Designing a nanobody against a putative Bdellovibrio phosphodiesterase

How can a binder grip a surface that mixes small residues and exposed backbone with charged side chains? This site on a putative phosphodiesterase from Bdellovibrio poses that problem for a nanobody. All structures and binding outcomes here are computed rather than measured.

Target sequence: MMGHRGARDRAPENTLRSFEFALQSGVAAVEFDIHESRDGVWVVHHDDTLDRTTTSTGRVGACTWAELSQVRTNEGDSLPRLEQVLELFKRAPTQLQIEVKSPGNFRALADLLEKNFPAERLTVISFNHRWLREFRDHSSIKTTCLLFGLPLNPVQIMESAKAQGISLSVNWIDQQLVAECHAAGFSVTAWNANDEATYQKMKQLGVDCLGTDVPFTAASWV

Starting nanobody: EVQLVESGGGLVQPGGSLRLSCAASGFIFSRVNMGWFRQAPGQEREFVALISDSGSSTDYSDSAKGRFTISRDNAKNTVYLQMNSLKPEDTGVYFCAANFPPSIIVLEGAFHYWGQGTQVTVSS

Predicted complex (target, then binder):
């Protein structure tokens, strides 16, 4: 199981507190989201704006780190730097899926990741497959294409992006997709399994990684 | 269709050695992590060793460390398990299994394709 933005059922999404709860739940993986600040700092946050989950407003990419370091979630948590999250998980066996939500300096991102974390425990993911292809020009860290919908040729999509996996909503994944990806040596991630029936269905289909918003509840299904 | 076929099992004295092989077909072998698991009679299947798709990263169970070596030959679509200093508790059926990157998870549930197994017996 993979904790979506950490443990969203216990703490605000994409916070160190959420990631600490995800670690305590025993999930094999955690997913979180990053944006590059105006001054080149990778910050953990989902939306391109601050408005939904913080007491601040505005675009993440328009702020410096100095400004973002003052931002608080509605429950009073700070926005993490990417390095803080990497350090938190470094001594655990946990795999990380890192969603890139903004354009930015992907060479600097690759360098930061490779210097601070075992590359074999990292996956970089995005809905923007051109960013994944560019990231791969600077790194051998594995990547996964996020997609809405069920593509006719998933293998071609991944090969075009130099990616090694595809990630889809549980509502779109079927046996044919999984079989096609596996025959080509590519992985399938599904999101999100928030009840046991969905978990059992995805396990039967043979998905390789399964996201959840409820990692403590999901521990009882495994 | 994905197929994994183990070979190299047999009867061996304590302290002896065996080399297991697993021939893979039906997928692009060089893109896939490979593992070995074993099952003693009446027990659950347990992790033995894992090797990454490139062969650059390996992992072992506590009981295998220092005695067993996993390796792969991507040109021959084959993964190996060299087993040295064998003990009676190493007796069981050894299974080859496929795991799809980017994940390197050693749990049985992360492996969707399995061979039929090869018997290893370490006589007392």
């Amino acid at each position: 199981m993979m904790g979506h933005r950490g443990a969203r059922d216990r703490a605000p999404e994409n916070t160190l507190r959420s990631f600490e709860f995800a670690l305590q739940s025993g999930v094999a993986a955690v997913e979180f989201d990053i944006h590059e600040s105006r001054d080149g700092v990778w910050v953990v946050h989902h939306d391109d704006t601050l408005d939904r989950t913080t007491t601040s407003t505005g675009r993440v990419g328009a702020c410096t780190w100095a400004e973002l370091s003052q931002v608080r979630t509605n429950e009073g948590d700070s926005l993490p730097r990417l390095e803080q999250v990497l350090e938190l998980f470094k001594r655990a066996p946990t795999q990380l899926q890192i969603e890139v939500k903004s354009p930015g300096n992907f060479r600097a991102l690759a360098d930061l990741l490779e210097k601070n974390f075992p590359a074999e425990r990292l996956t970089v993911i995005s809905f923007n497959h051109r960013w994944l292809r560019e990231f791969r020009d600077h790194s051998s860290i594995k990547t996964t294409c996020l997609l809405f919908g069920l593509p006719l040729n998933p293998v071609q999509i991944m090969e075009s992006a130099k990616a090694q996996g595809i990630s889809l909503s549980v509502n779109w994944i079927d046996q044919q997709l999984v079989a096609e990806c596996h025959a080509a040596g590519f992985s399938v991630t599904a999101w999100n399994a928030n009840d046991e029936a969905t978990y059992q269905k995805m396990k039967q289909l043979g998905v390789d990684c399964l996201g959840t918003d409820v990692p403590f509840t999901a521990a009882s299904w495994v | 269709e994905v197929q994994l076929v183990e070979s190299g099992g047999g009867l061996v004295q304590p302290g002896g050695s065996l080399r297991l092989s697993c021939a893979a077909s039906g997928f692009i072998f060089s893109r896939v992590n490979m593992g070995w698991f074993r099952q003693a009679p009446g027990q659950e299947r347990e992790f033995v060793a894992l090797i990454s798709d490139s062969g650059s990263s390996t992992d072992y169970s506590d009981s295998a460390k220092g005695r067993f070596t996993i390796s792969r030959d991507n040109a021959k679509n084959t993964v190996y398990l060299q087993m040295n200093s064998l003990k009676p508790e190493d007796t069981g059926v050894y299974f080859c299994a496929a795991n799809f990157p980017p994940s390197i998870i050693v749990l049985e549930g992360a492996f969707h394709y399995w061979g039929q197994g090869t018997q290893v017996t370490v006589s007392s």

Numbering is sequential along each chain, and mutations are always in the binder. Initially, the binding loop CDR1 lies along target residues Ala183 to Phe186, CDR2 reaches target Lys142, and CDR3 spreads between target Gln95, His182 and Val207. Each mutant is made from and compared with the parent sequence, the best design so far.

Is complex formation predicted to be favoured or disfavoured by Ile28Val in CDR1 with Ile104Met in CDR3?

Result: Favoured, and both mutations are carried forward. The smaller Val28 keeps the backbone hydrogen bond to target Ala183 and the contact with Ala184. Met104 loses a backbone hydrogen bond to target Gln95 and only grazes Glu120, while binder His112 loses its bond to target Gly206. These contacts do not explain the gain, and neither mutation can be credited alone.

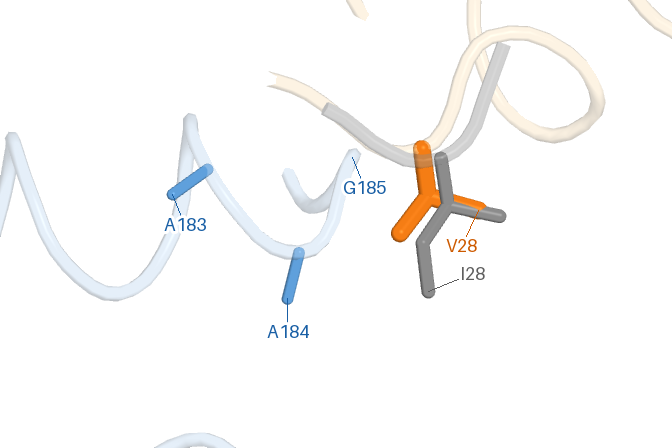
Ile28Val beside target Ala183, Ala184 and Gly185, with the old side chain gray, the new one orange and target residues blue. The close-ups each come from a single predicted structure, whose polar contacts are dashed; the description keeps to bonds found in a majority of the models.

Is Val28Asn in CDR1 with Tyr113His in CDR3 positive, negative or null for predicted affinity?

Result: Strongly negative, most likely. In the parent sequence, Val28 rests against target Ala184, and Tyr113 contacts and hydrogen-bonds to target His182. The mutant cannot be placed reliably. A polar amide at 28 or a shorter ring at 113 could be responsible.

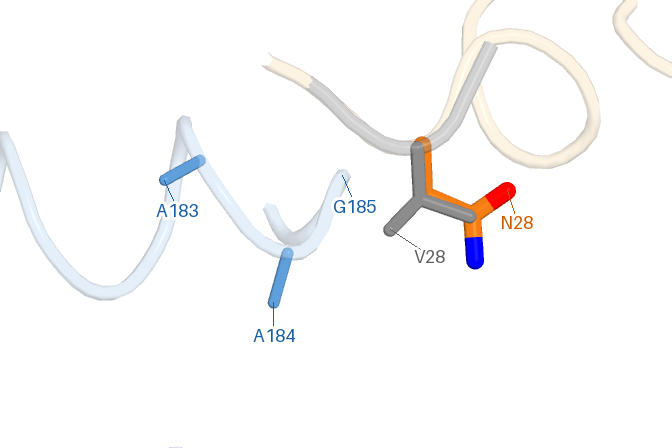
Val28Asn beside target Ala183, Ala184 and Gly185.

What is the predicted binding outcome of Phe27Ser in CDR1?

Result: Greatly impaired binding. Phe27 covers target Ala183, whereas the serine mutant has no dependable docking position. A small hydroxyl side chain probably cannot replace the ring's nonpolar surface against the alanine methyl group.

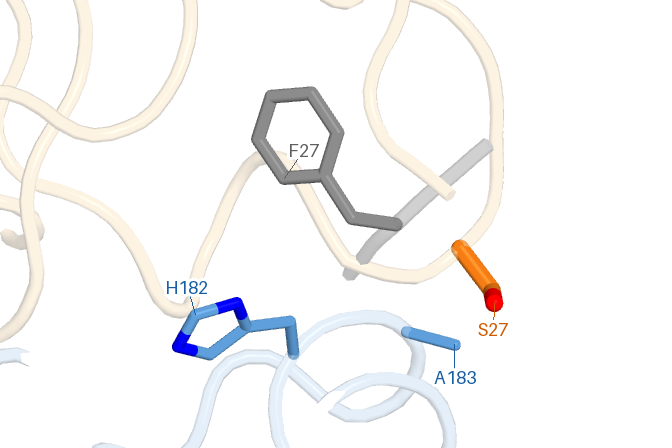
Phe27Ser, laid onto the earlier design's pose, near target His182 and Ala183.

How does the CDR1 mutant Phe27Met with Val32Asn stack up against the parent sequence on modelled binding?

Result: Far behind it. Phe27 and Val32 normally lie against target Ala183 and Gly185, respectively, and the mutant's placement is uncertain. Removing the ring may cost packing, and asparagine may be costly to bury, but this pair cannot separate the effects.

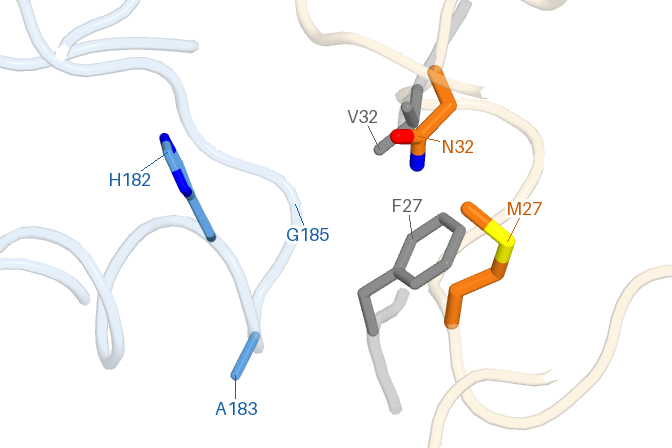
Phe27Met and Val32Asn near target His182, Ala183 and Gly185.

Is Pro101Thr in CDR3 expected to give the target a stronger partner?

Result: Yes, a stronger predicted partner, which becomes the parent sequence. Pro101 only skims target Ser187, whereas Thr101 sits against target Asp208. Binder Ser103 gains contact with target Gln95, while binder Phe100 loses contact with target Ser187. Removing proline's backbone constraint may let the loop settle better, and a hydroxyl is a plausible neighbour for aspartate.

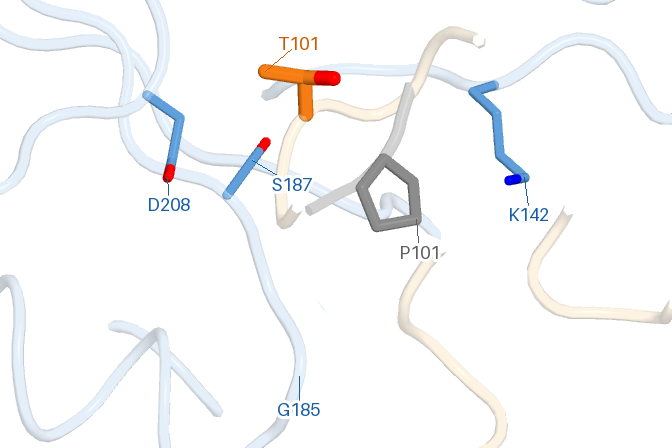
Pro101Thr among target Lys142, Gly185, Ser187 and Asp208.

Is modelled complex formation favoured or disfavoured by Tyr113Arg in CDR3?

Result: Disfavoured. Arginine keeps a hydrogen bond to target His182 but loses tyrosine's packing against it. Binder His112 also shifts contact from target Gly206 to Asp208. The tyrosine ring appears to contribute something that a hydrogen bond alone cannot supply.

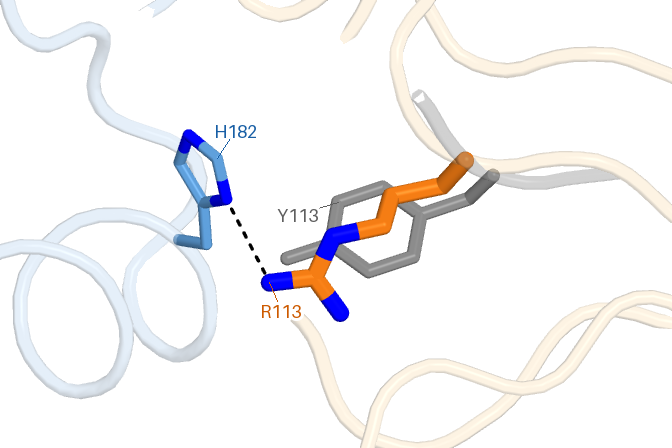
Tyr113Arg beside target His182.

Does the CDR3 pair Phe100Asn and Ser103His rate as positive, negative or null for computed affinity?

Result: Strongly negative, most likely. Asn100 still meets target His182 but loses phenylalanine's contact with Gly185. His103 keeps serine's contacts with target Gln95 and Arg121, reaches Leu122, and adds hydrogen bonds to Thr123 and the Glu120 backbone. Extra contacts therefore guarantee nothing. Losing the phenyl ring may outweigh them, or histidine may itself fit poorly.

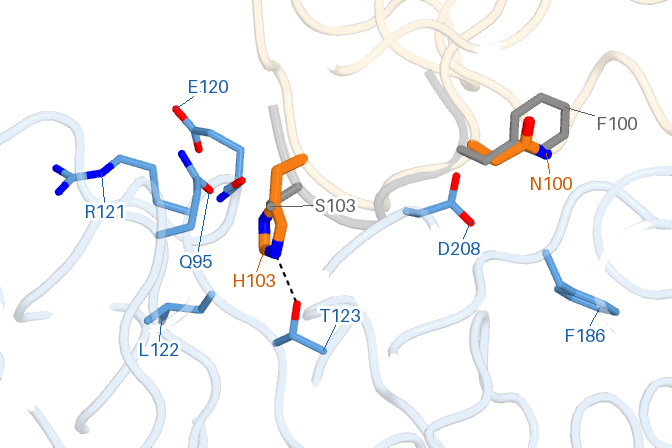
Phe100Asn and Ser103His with target Gln95, Glu120 to Thr123, Phe186 and Asp208.

How is binding predicted to respond to Phe27Tyr in CDR1?

Result: Essentially unchanged binding, so Phe27 stays. Tyrosine lies against target Ala183 as phenylalanine does. The shared aromatic ring seems to do the work, with the hydroxyl making little difference.

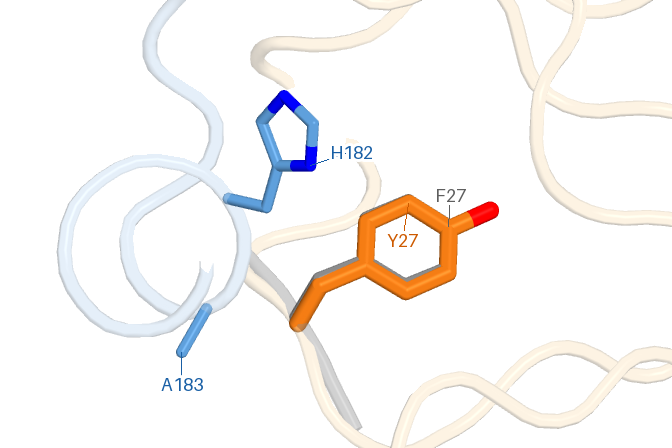
Phe27Tyr beside target His182 and Ala183.

Where does Phe100Arg in CDR3 stand against the parent sequence on predicted binding?

Result: Far behind it. Phe100 rests on target His182 and Gly185, but the arginine mutant yields no trustworthy bound arrangement. A flexible, charged chain is probably a poor substitute for a flat, nonpolar ring here.

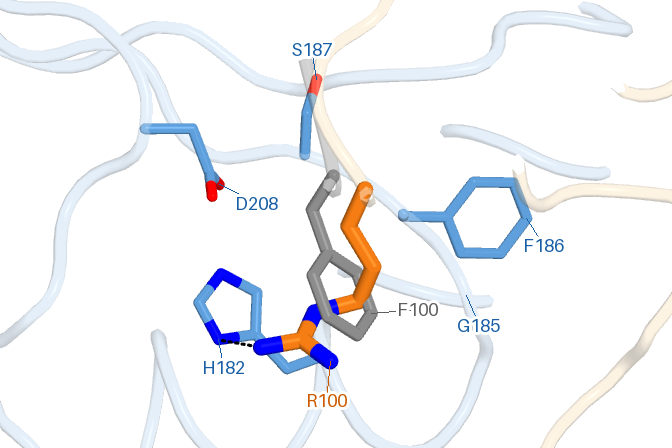
Phe100Arg near target His182, Gly185 to Ser187 and Asp208.

Would Gly26Met in CDR1 make a stronger predicted partner for the target?

Result: No, a much weaker one. Both residues make only glancing contact with target Ala183. Binder Pro102 even gains contact with target Ser187, and binder Met104 a backbone hydrogen bond to target Gln95, so the contacts do not explain the loss. Glycine may permit a loop shape that methionine resists.

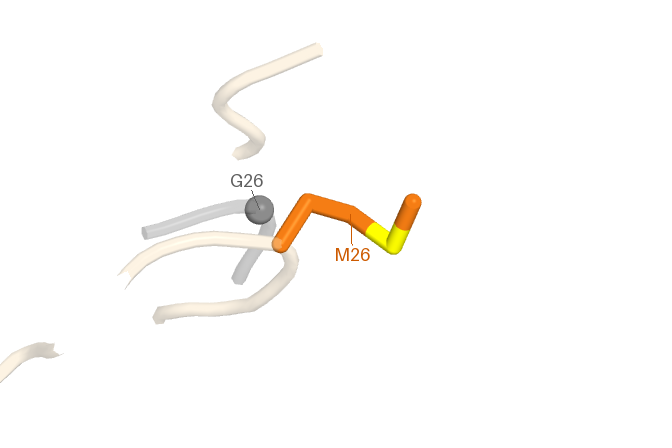
Gly26Met, with no target residue close enough to be drawn.

Does the prediction favour or disfavour complex formation after His112Ser in CDR3?

Result: Neither; formation is about the same, and His112 stays. Histidine touches target Gly206 and Val207 and hydrogen-bonds to the Val207 backbone. Serine instead bonds to target Asp208, which may compensate for what is lost.

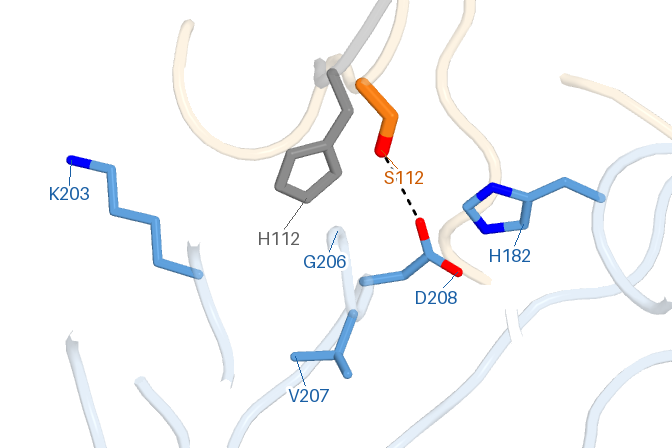
His112Ser near target His182, Lys203 and Gly206 to Asp208.

Is Phe100Gln in CDR3 positive, negative or null for expected affinity?

Result: Strongly negative, most likely. Glutamine keeps contact with target His182 and reaches Phe186 and Ser187, but leaves Gly185. Glycine has no side chain, so a flat ring can lie close to its backbone, a fit the polar amide apparently cannot reproduce.

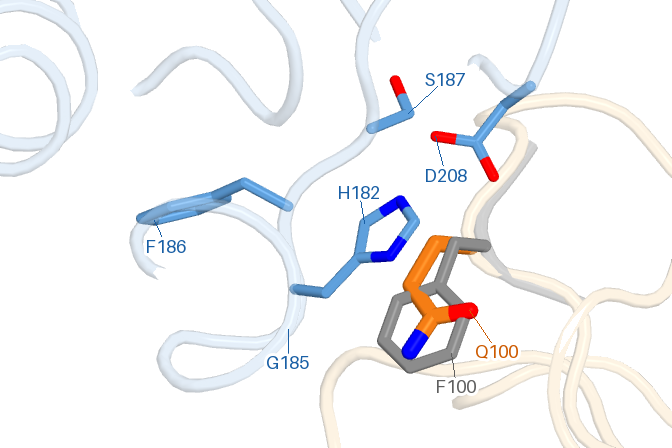
Phe100Gln near target His182, Gly185 to Ser187 and Asp208.

What binding outcome is computed for Phe27Met alone?

Result: Impaired binding. Methionine still contacts target Ala183, though perhaps less snugly than a ring. Elsewhere, binder Met104 trades contact with target Glu120 for a backbone hydrogen bond to Gln95. The loss is milder than when Val32Asn accompanies it, hinting that Val32Asn does harm too, although the parent sequences differ.

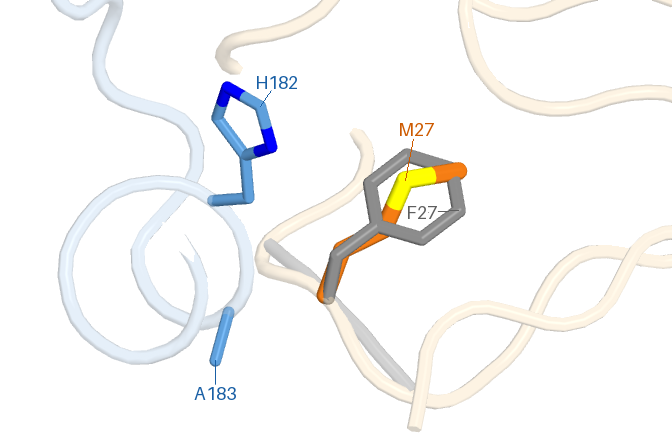
Phe27Met beside target His182 and Ala183.

How does Phe100Ser in CDR3 compare with the parent sequence on modelled binding?

Result: Far behind it. No reliable complex emerges for this mutant. Serine is probably too small and polar to span target His182 and Gly185 as phenylalanine does. Since arginine and glutamine also fare badly, length alone seems insufficient.

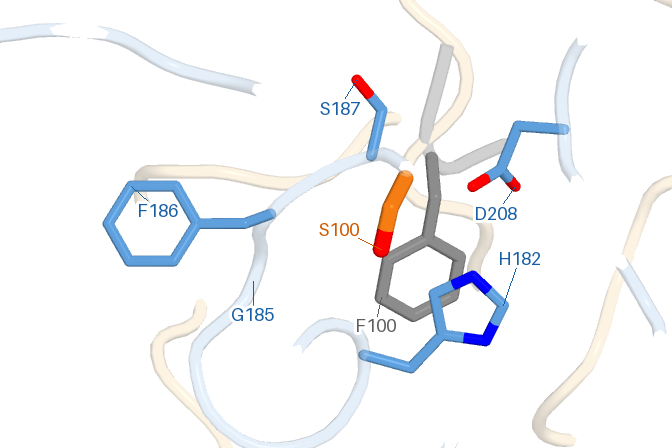
Phe100Ser near target His182, Gly185 to Ser187 and Asp208.

Is the target predicted to gain a stronger partner from Ser103Thr in CDR3?

Result: Yes, a stronger one, and Thr103 joins the parent sequence. Threonine preserves serine's hydrogen bond to target Gln95 and its contacts with Gln95 and Arg121, while adding Glu120 and Leu122. Binder Phe100 also gains a backbone hydrogen bond to target Ser187. The extra methyl group plausibly fills space without sacrificing the hydroxyl's role.

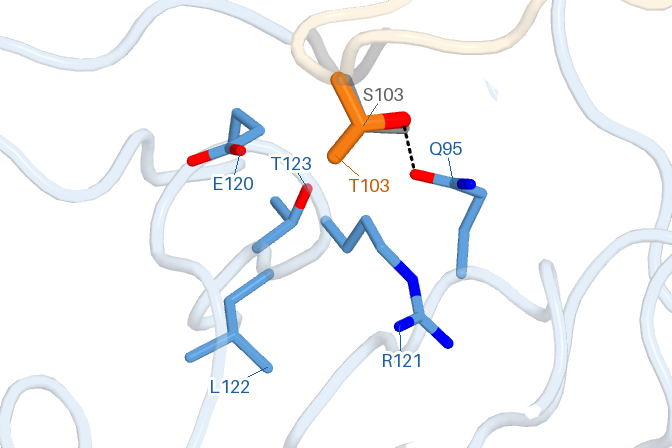
Ser103Thr among target Gln95 and Glu120 to Thr123.

Is complex formation expected to be favoured or disfavoured by Phe100Asn with Thr101His in CDR3?

Result: Heavily disfavoured. Asn100 touches target His182 and Ser187 but loses the Gly185 contact and the backbone bond to Ser187. His101 meets target Asp208 as threonine does. The other mutants at position 100 make loss of the phenyl ring the likelier cause, though a cost from histidine cannot be excluded.

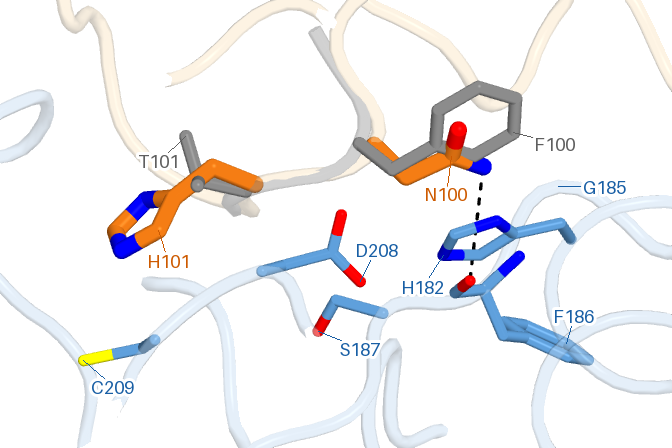
Phe100Asn and Thr101His near target His182, Gly185 to Ser187, Asp208 and Cys209.

Should Phe27Leu in CDR1 be rated positive, negative or null for predicted affinity?

Result: Strongly negative, most likely. Where phenylalanine covers target Ala183, leucine only brushes it and His182. Binder Phe100 also exchanges its backbone bond to target Ser187 for simple contact. Hydrophobicity alone seems inadequate at 27: an aromatic ring serves best, methionine less well, and the shorter leucine and serine poorly.

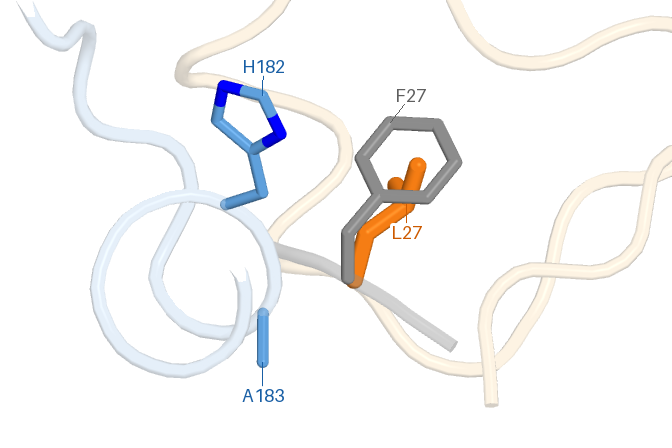
Phe27Leu beside target His182 and Ala183.

The best design overall carries Ile28Val, Pro101Thr, Ser103Thr and Ile104Met. It is predicted to bind far better than the start, with a confidently modelled interface.

Final nanobody: EVQLVESGGGLVQPGGSLRLSCAASGFVFSRVNMGWFRQAPGQEREFVALISDSGSSTDYSDSAKGRFTISRDNAKNTVYLQMNSLKPEDTGVYFCAANFTPTMIVLEGAFHYWGQGTQVTVSS

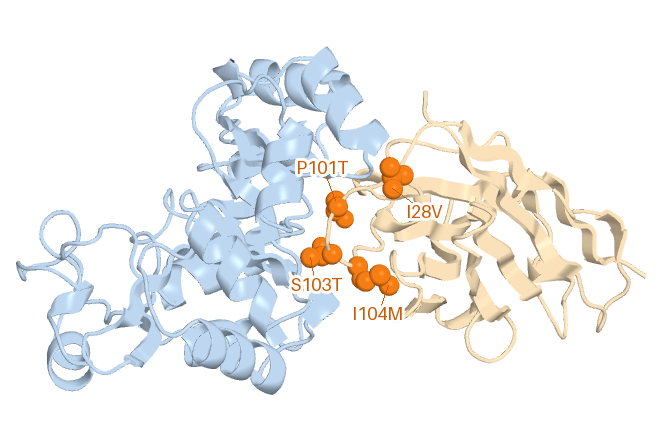
The final complex, with the target pale blue, the binder pale orange and side chains that differ from the start as orange spheres.

The predictions favour a binder that sets aromatic rings around target His182 to Gly185: phenylalanine or tyrosine at 27, phenylalanine at 100 and tyrosine at 113. Binder valines at 28 and 32 contact the same stretch. Salt bridges from binder Arg31 to target Glu159 and binder Asp53 to target Lys142 are also present, though their importance is untested.

In CDR3, the predictions favour threonine at 101, beside target Asp208, and at 103, where it combines packing with a hydrogen bond to target Gln95. Binder Met104 meets target Glu120 in the final model, but its own contribution is unresolved, and position 112 accepts histidine or serine. The changes to avoid are polar or charged replacements at 100, nonaromatic ones at 27, arginine at 113 and methionine in place of Gly26.